Mutating a minibinder against phosphoglycolate phosphatase

The target is phosphoglycolate phosphatase from Eubacteriales.

Target sequence: MYKICIFDLDGTLTDTLDSLTFSVNETLKEMGLSPITSEQCRMFVGNGARVLMEKALWESAKAGPERLDEAMEIYGRIFDANCTYHVIPYDGILKLLEGMRARGICLAVLSNKPDRQTVHVVEEIFGKDTFQWIQGQKEGIPRKPDPYAALQIAGRFGAEPEESLYVGDSEVDIATGRAAGMKTIGVSWGFRGRDALAEAGAVHVVDSPEEILNLIT

Starting minibinder: MEEEMQEQERAMEALVEKMAAKASPEDAERLRGLAEEFRRTRDPAALRRLMAAFTRSYIALGGKLSEEFTEMDLVIFRLQWLRRKEEEAARQ

None of these binders has been made or assayed; structures and outcomes alike are predictions.

The first design, p.Thr70Asp, underperforms the starting binder in silico. Thr70, on binder helix 4, only grazes target Asn47, Val51, Arg143 and Pro145. Aspartate forms a salt bridge with Arg143, but binder Glu4 and Ala52 lose packing, and binder Tyr58 loses its hydrogen bond to the Pro145 backbone. The new charge pair apparently does not repay those losses, and the start remains the running best.

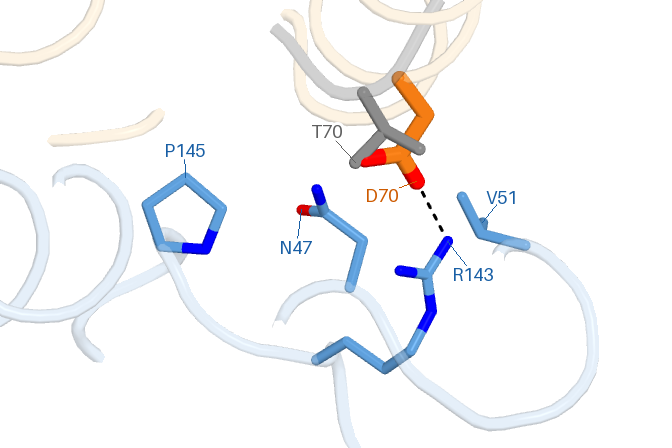
The p.Thr70Asp site, with the old side chain gray, the new one orange, and target Asn47, Val51, Arg143 and Pro145 blue. Each close-up shows one of several predicted models, with close polar atoms joined by dashes; a bond that most other predictions lack is treated as absent in the text.

With p.Ser66Glu + p.Arg84Pro, the binder comes out far behind in the prediction. On helix 4, Ser66 hydrogen-bonds to target Asp146 and Arg84 pairs with target Glu59. The mutant cannot be placed reliably, so its contacts are unknown. Glutamate could repel Asp146, while proline gives up a charge and could distort the helix; either may be responsible.

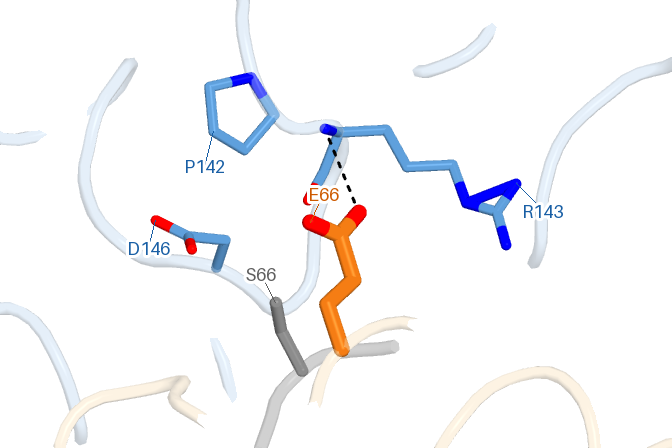
The p.Ser66Glu site with target Pro142, Arg143 and Asp146.

The mutation p.Ser66Ala outperforms the start in silico and becomes the running best. Alanine gives up the hydrogen bond to target Asp146 but still rests against that residue. The bond seems dispensable, and alanine's stronger preference for a helix may supply the gain.

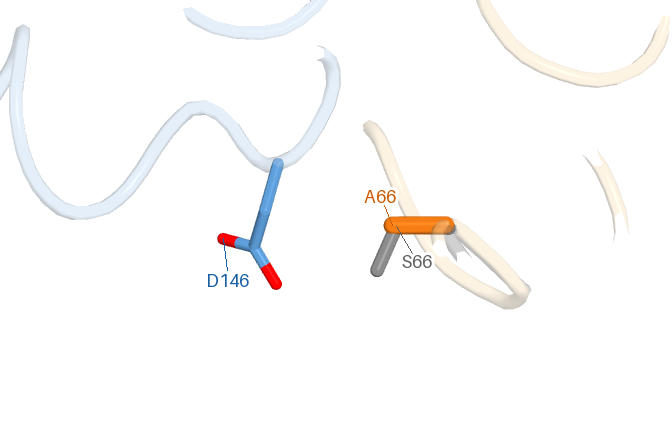
Binder p.Ser66Ala beside target Asp146.

Adding p.Thr55Ile puts the design ahead in the prediction, and it is carried forward. On binder helix 3, threonine lies against target Ala200; isoleucine keeps that contact and also reaches Glu171. Both side chains branch at the beta carbon, so isoleucine probably fills the same space more completely, without a hydroxyl to bury.

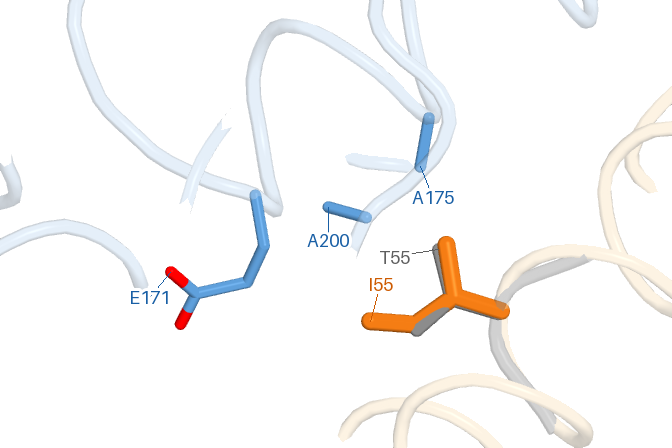
Binder p.Thr55Ile among target Glu171, Ala175 and Ala200.

At the same position, p.Ile55Met underperforms the running best by a wide margin in silico. Methionine touches target Glu171 but leaves Ala200, and binder Phe69 comes off target Ala175. Binder Asp73 is no longer near the like-charged Glu171, yet that relief does not compensate. Shape seems to matter here as well as hydrophobicity, and Ile55 stays.

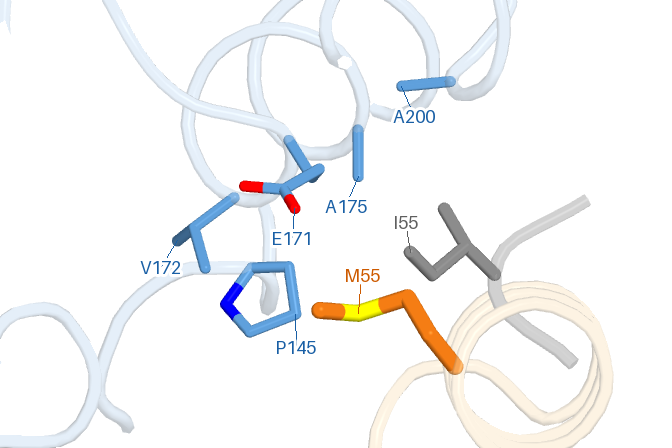
Binder p.Ile55Met with target Pro145, Glu171, Val172, Ala175 and Ala200.

The pair p.Arg56Leu + p.Ala66Leu comes out level in the prediction and is not kept. Binder Arg56 hydrogen-bonds to the backbone of target Ala198 and Glu199, whereas Leu56 merely brushes the surface. Leu66 adds target Pro145 to the Asp146 contact, and binder Glu67 and Thr70 engage target Arg143. Gains and losses may cancel, or both mutations may matter little.

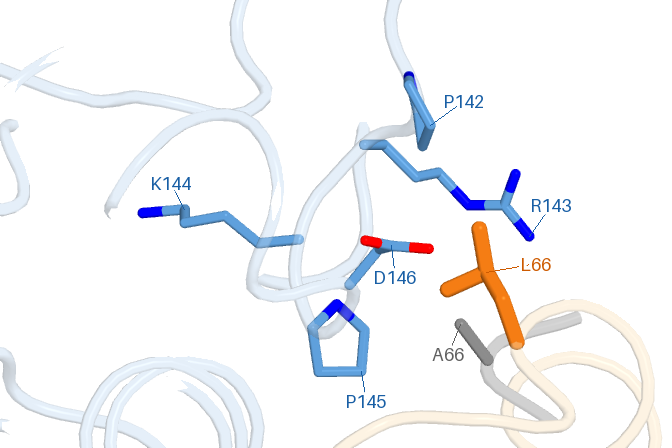
Binder p.Ala66Leu along the target loop from Pro142 to Asp146.

Next, p.Glu4Arg + p.Ala52Asn comes out behind in the prediction. Glu4, on binder helix 1, touches target Trp58 and forms a salt bridge with Lys62; arginine retains only the tryptophan contact. Asn52 sits more snugly against target Glu199 than alanine does, and binder Trp81 gains a hydrogen bond to target Glu59. A positive charge near Lys62 is a plausible cost, but the mutations are not tried separately.

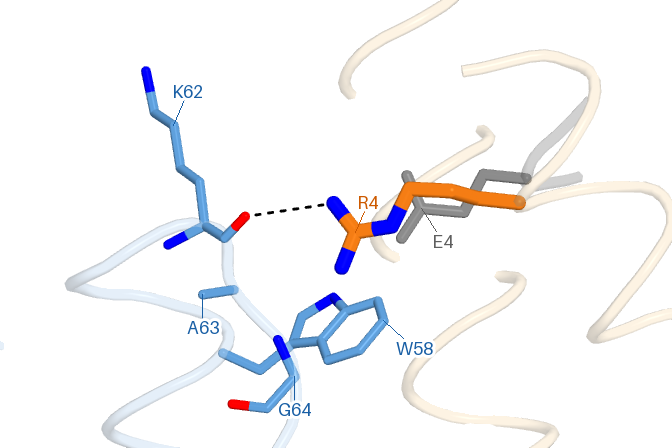
The p.Glu4Arg site with target Trp58, Lys62, Ala63 and Gly64.

The design with p.Glu4Met + p.Ile55Thr heavily underperforms in silico. Met4 still lies against target Trp58 and Lys62, without the salt bridge, and the hydrogen bond from binder Trp81 to target Glu59 appears again. Thr55 only skims target Ala175 and Ala200. Since this reverses a mutation that helps on its own, the lost isoleucine packing is the likelier cause.

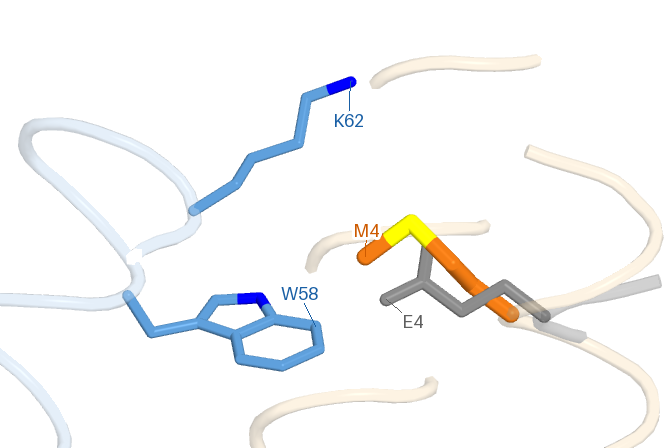
Binder p.Glu4Met beside target Trp58 and Lys62.

On helix 3, p.Tyr58Phe + p.Leu61Gly comes out ahead in the prediction, and both mutations join the running best. Binder Phe58 keeps the ring against target Pro145 and Ala175 while shedding tyrosine's hydrogen bonds to the Pro145 and Asp146 backbone. Binder position 61 has no lasting target contact before or after. Elsewhere, binder Ala66 reaches Pro145, and Arg56 loses its bond to the target Glu199 backbone. The ring appears to matter more than the hydroxyl, though neither mutation can be credited alone.

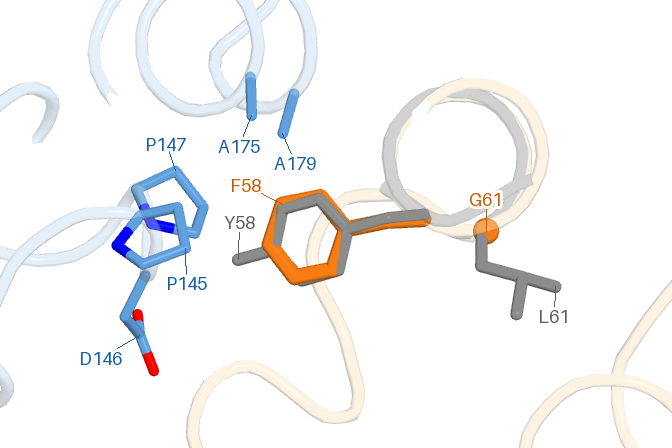
Binder p.Tyr58Phe + p.Leu61Gly with target Pro145, Asp146, Pro147, Ala175 and Ala179.

Tried on this new background, p.Ile55Met falls far behind in the prediction. This time methionine keeps target Ala200 and adds Ile174 and Ala175, but leaves Glu171. In neither background does it span Glu171 and Ala200 as isoleucine does, which suggests that the compact, branched side chain fits better than a long, flexible one.

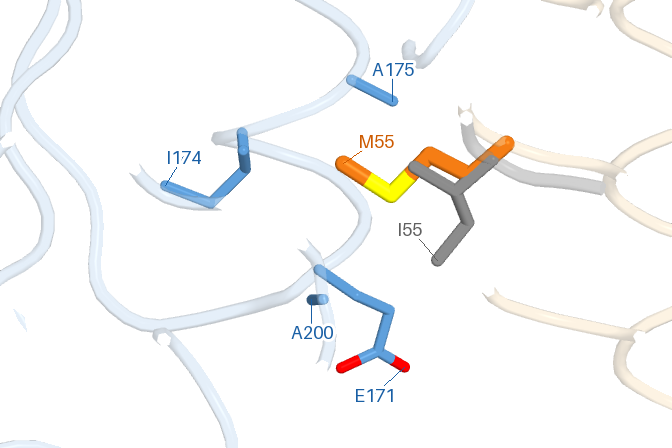
Binder p.Ile55Met among target Glu171, Ile174, Ala175 and Ala200.

One helical turn along, p.Ile59Ala underperforms in silico. Isoleucine covers target Ala175 and Arg178, while alanine reaches only Arg178. Binder Ala66 and Leu74 also come away from target Pro145 and Val51, respectively. A new hydrogen bond from binder Thr70 to target Asn47 seems a poor exchange for that nonpolar packing.

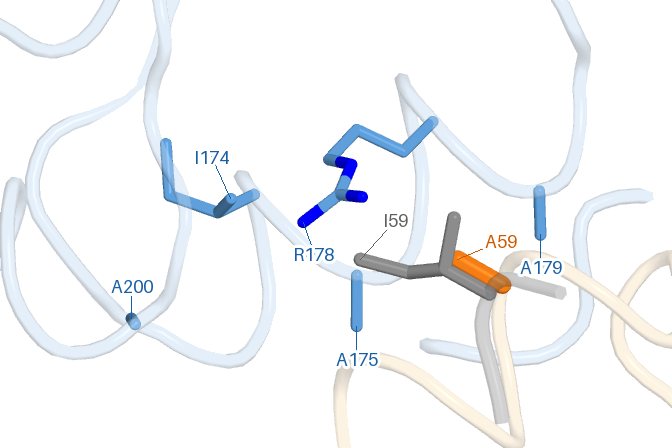
Binder p.Ile59Ala with target Ile174, Ala175, Arg178, Ala179 and Ala200.

The prediction places p.Arg78Leu far behind the running best. Arg78, on binder helix 4, forms a salt bridge with target Glu54 and leans on target Trp58. Leucine, shorter and uncharged, finds no consistent partner, and the binder docks differently. The arginine may therefore help set the orientation of the whole interface.

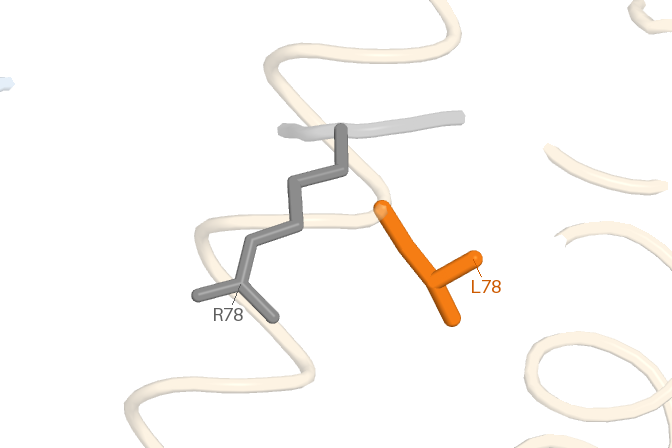
The p.Arg78Leu site, with the old binder superimposed on the new pose.

In the loop between binder helices 3 and 4, p.Gly62Pro underperforms in silico. Glycine makes faint contact with target Pro147 and Ala179, and proline makes none that persists. So small a change explains little; proline may restrict a turn that needs glycine's backbone freedom.

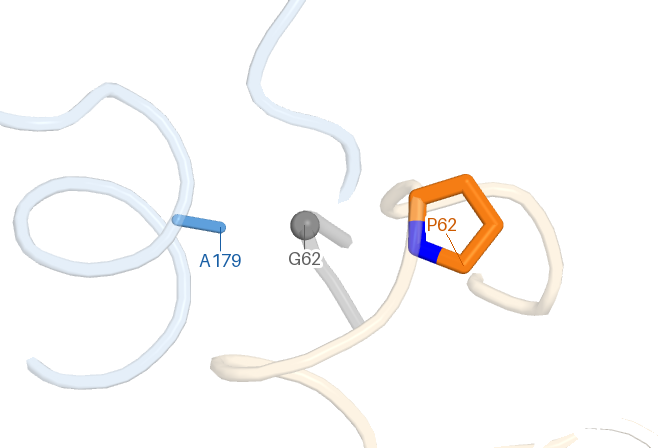
The p.Gly62Pro site with target Ala179.

The mutation p.Phe77Trp makes no real difference in the prediction, so Phe77 stays. Either ring sits against target Phe44, Lys55 and Trp58. Binder Thr70 gains contact with target Asn47, and binder Trp81 trades packing for a hydrogen bond at target Glu59. The site seems to accept a larger aromatic without rewarding it.

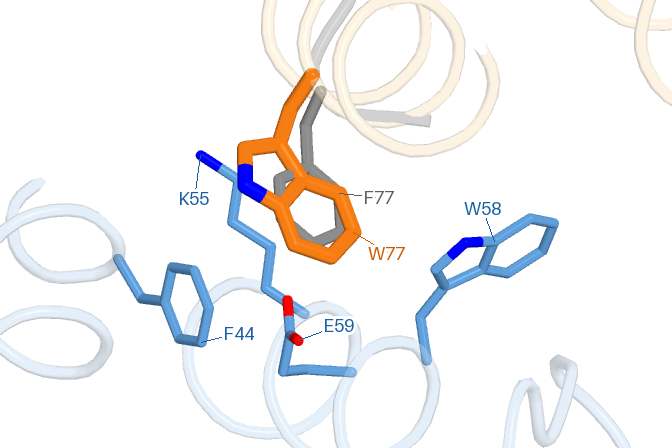
Binder p.Phe77Trp with target Phe44, Lys55, Trp58 and Glu59.

On its own, p.Glu4Met roughly ties the running best in silico and is not adopted. Glutamate's packing and salt bridge with target Lys62 give way to methionine contact with target Trp58. That salt bridge looks replaceable, which further implicates Thr55 in the earlier double mutant, although the background has since changed.

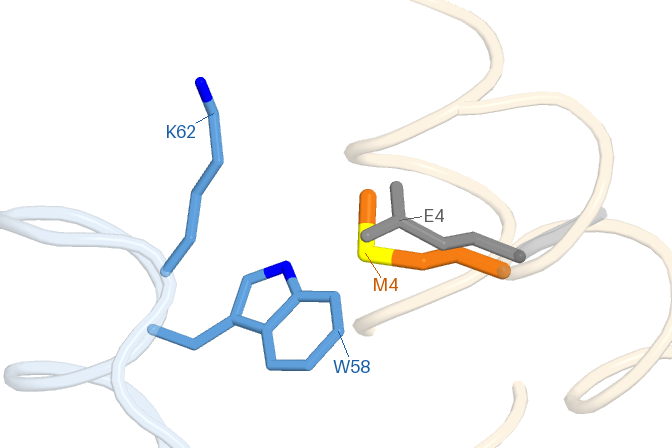
The p.Glu4Met site with target Trp58 and Lys62.

With p.Arg48Lys + p.Thr70Ile, the prediction is about even, and the running best is unchanged. Lys48 preserves the salt bridge to target Glu199 but loses arginine's packing there. Ile70 turns threonine's glancing contacts into packing against target Asn47, Arg143 and Pro145, and binder Glu67 pairs with Arg143. The added contacts bring no net advantage in this combination.

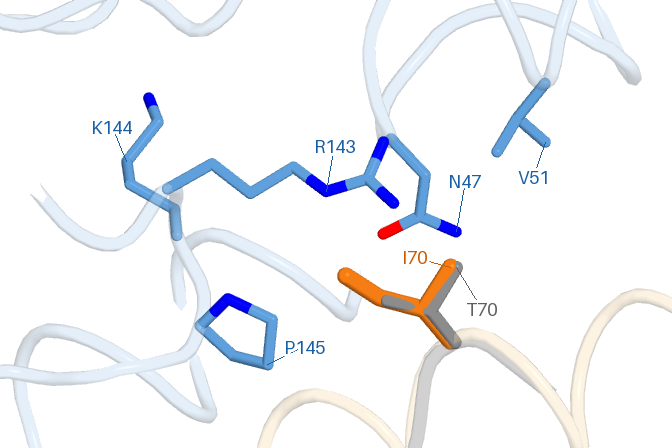
Binder p.Thr70Ile with target Asn47, Val51, Arg143, Lys144 and Pro145.

The best design overall carries p.Thr55Ile + p.Tyr58Phe + p.Leu61Gly + p.Ser66Ala. It far outperforms the start in silico, and its interface is predicted with confidence.

Final sequence: MEEEMQEQERAMEALVEKMAAKASPEDAERLRGLAEEFRRTRDPAALRRLMAAFIRSFIAGGGKLAEEFTEMDLVIFRLQWLRRKEEEAARQ

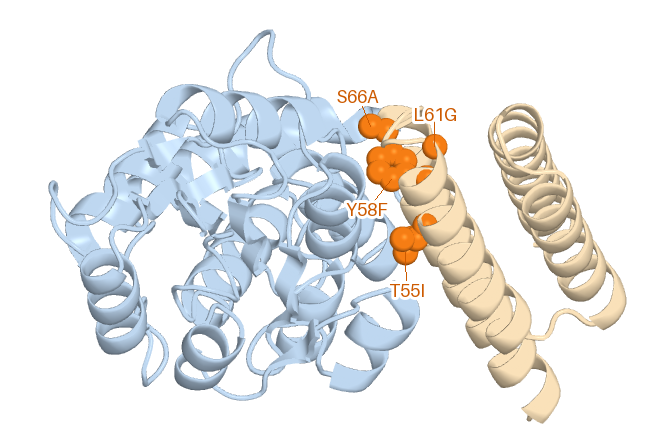
The whole final complex, with the target pale blue, the binder pale orange and side chains that differ from the start as orange spheres.

For this target, the predictions favor a binder that lays closely fitting nonpolar side chains over the surface around target Pro145, Ala175 and Ala200. On binder helix 3, that means isoleucine at 55, spanning target Glu171 and Ala200, an aromatic ring at 58, and isoleucine's bulk at 59. On helix 4, alanine is preferred to serine at 66, and Phe69 completes the patch.

The rest of helix 4 meets a mixed charged and aromatic surface. The predictions favor arginine at binder position 78, against target Glu54 and Trp58, and accept phenylalanine or tryptophan at 77. Binder Leu74 and Trp81 add packing, while Asp73 and Arg84 pair with target Lys55 and Glu59, though these positions, like Phe69, are never varied alone. Binder position 4 tolerates methionine, and lysine at 48 maintains the salt bridge to target Glu199.

The predictions argue against methionine or threonine at binder position 55, alanine at 59, proline at 62, aspartate at 70 and leucine at 78. They also disfavor Glu66 with Pro84, and Arg4 with Asn52, as pairs. Overall, they reward well-shaped packing, with Arg78 kept in place, more than added hydrogen bonds or salt bridges.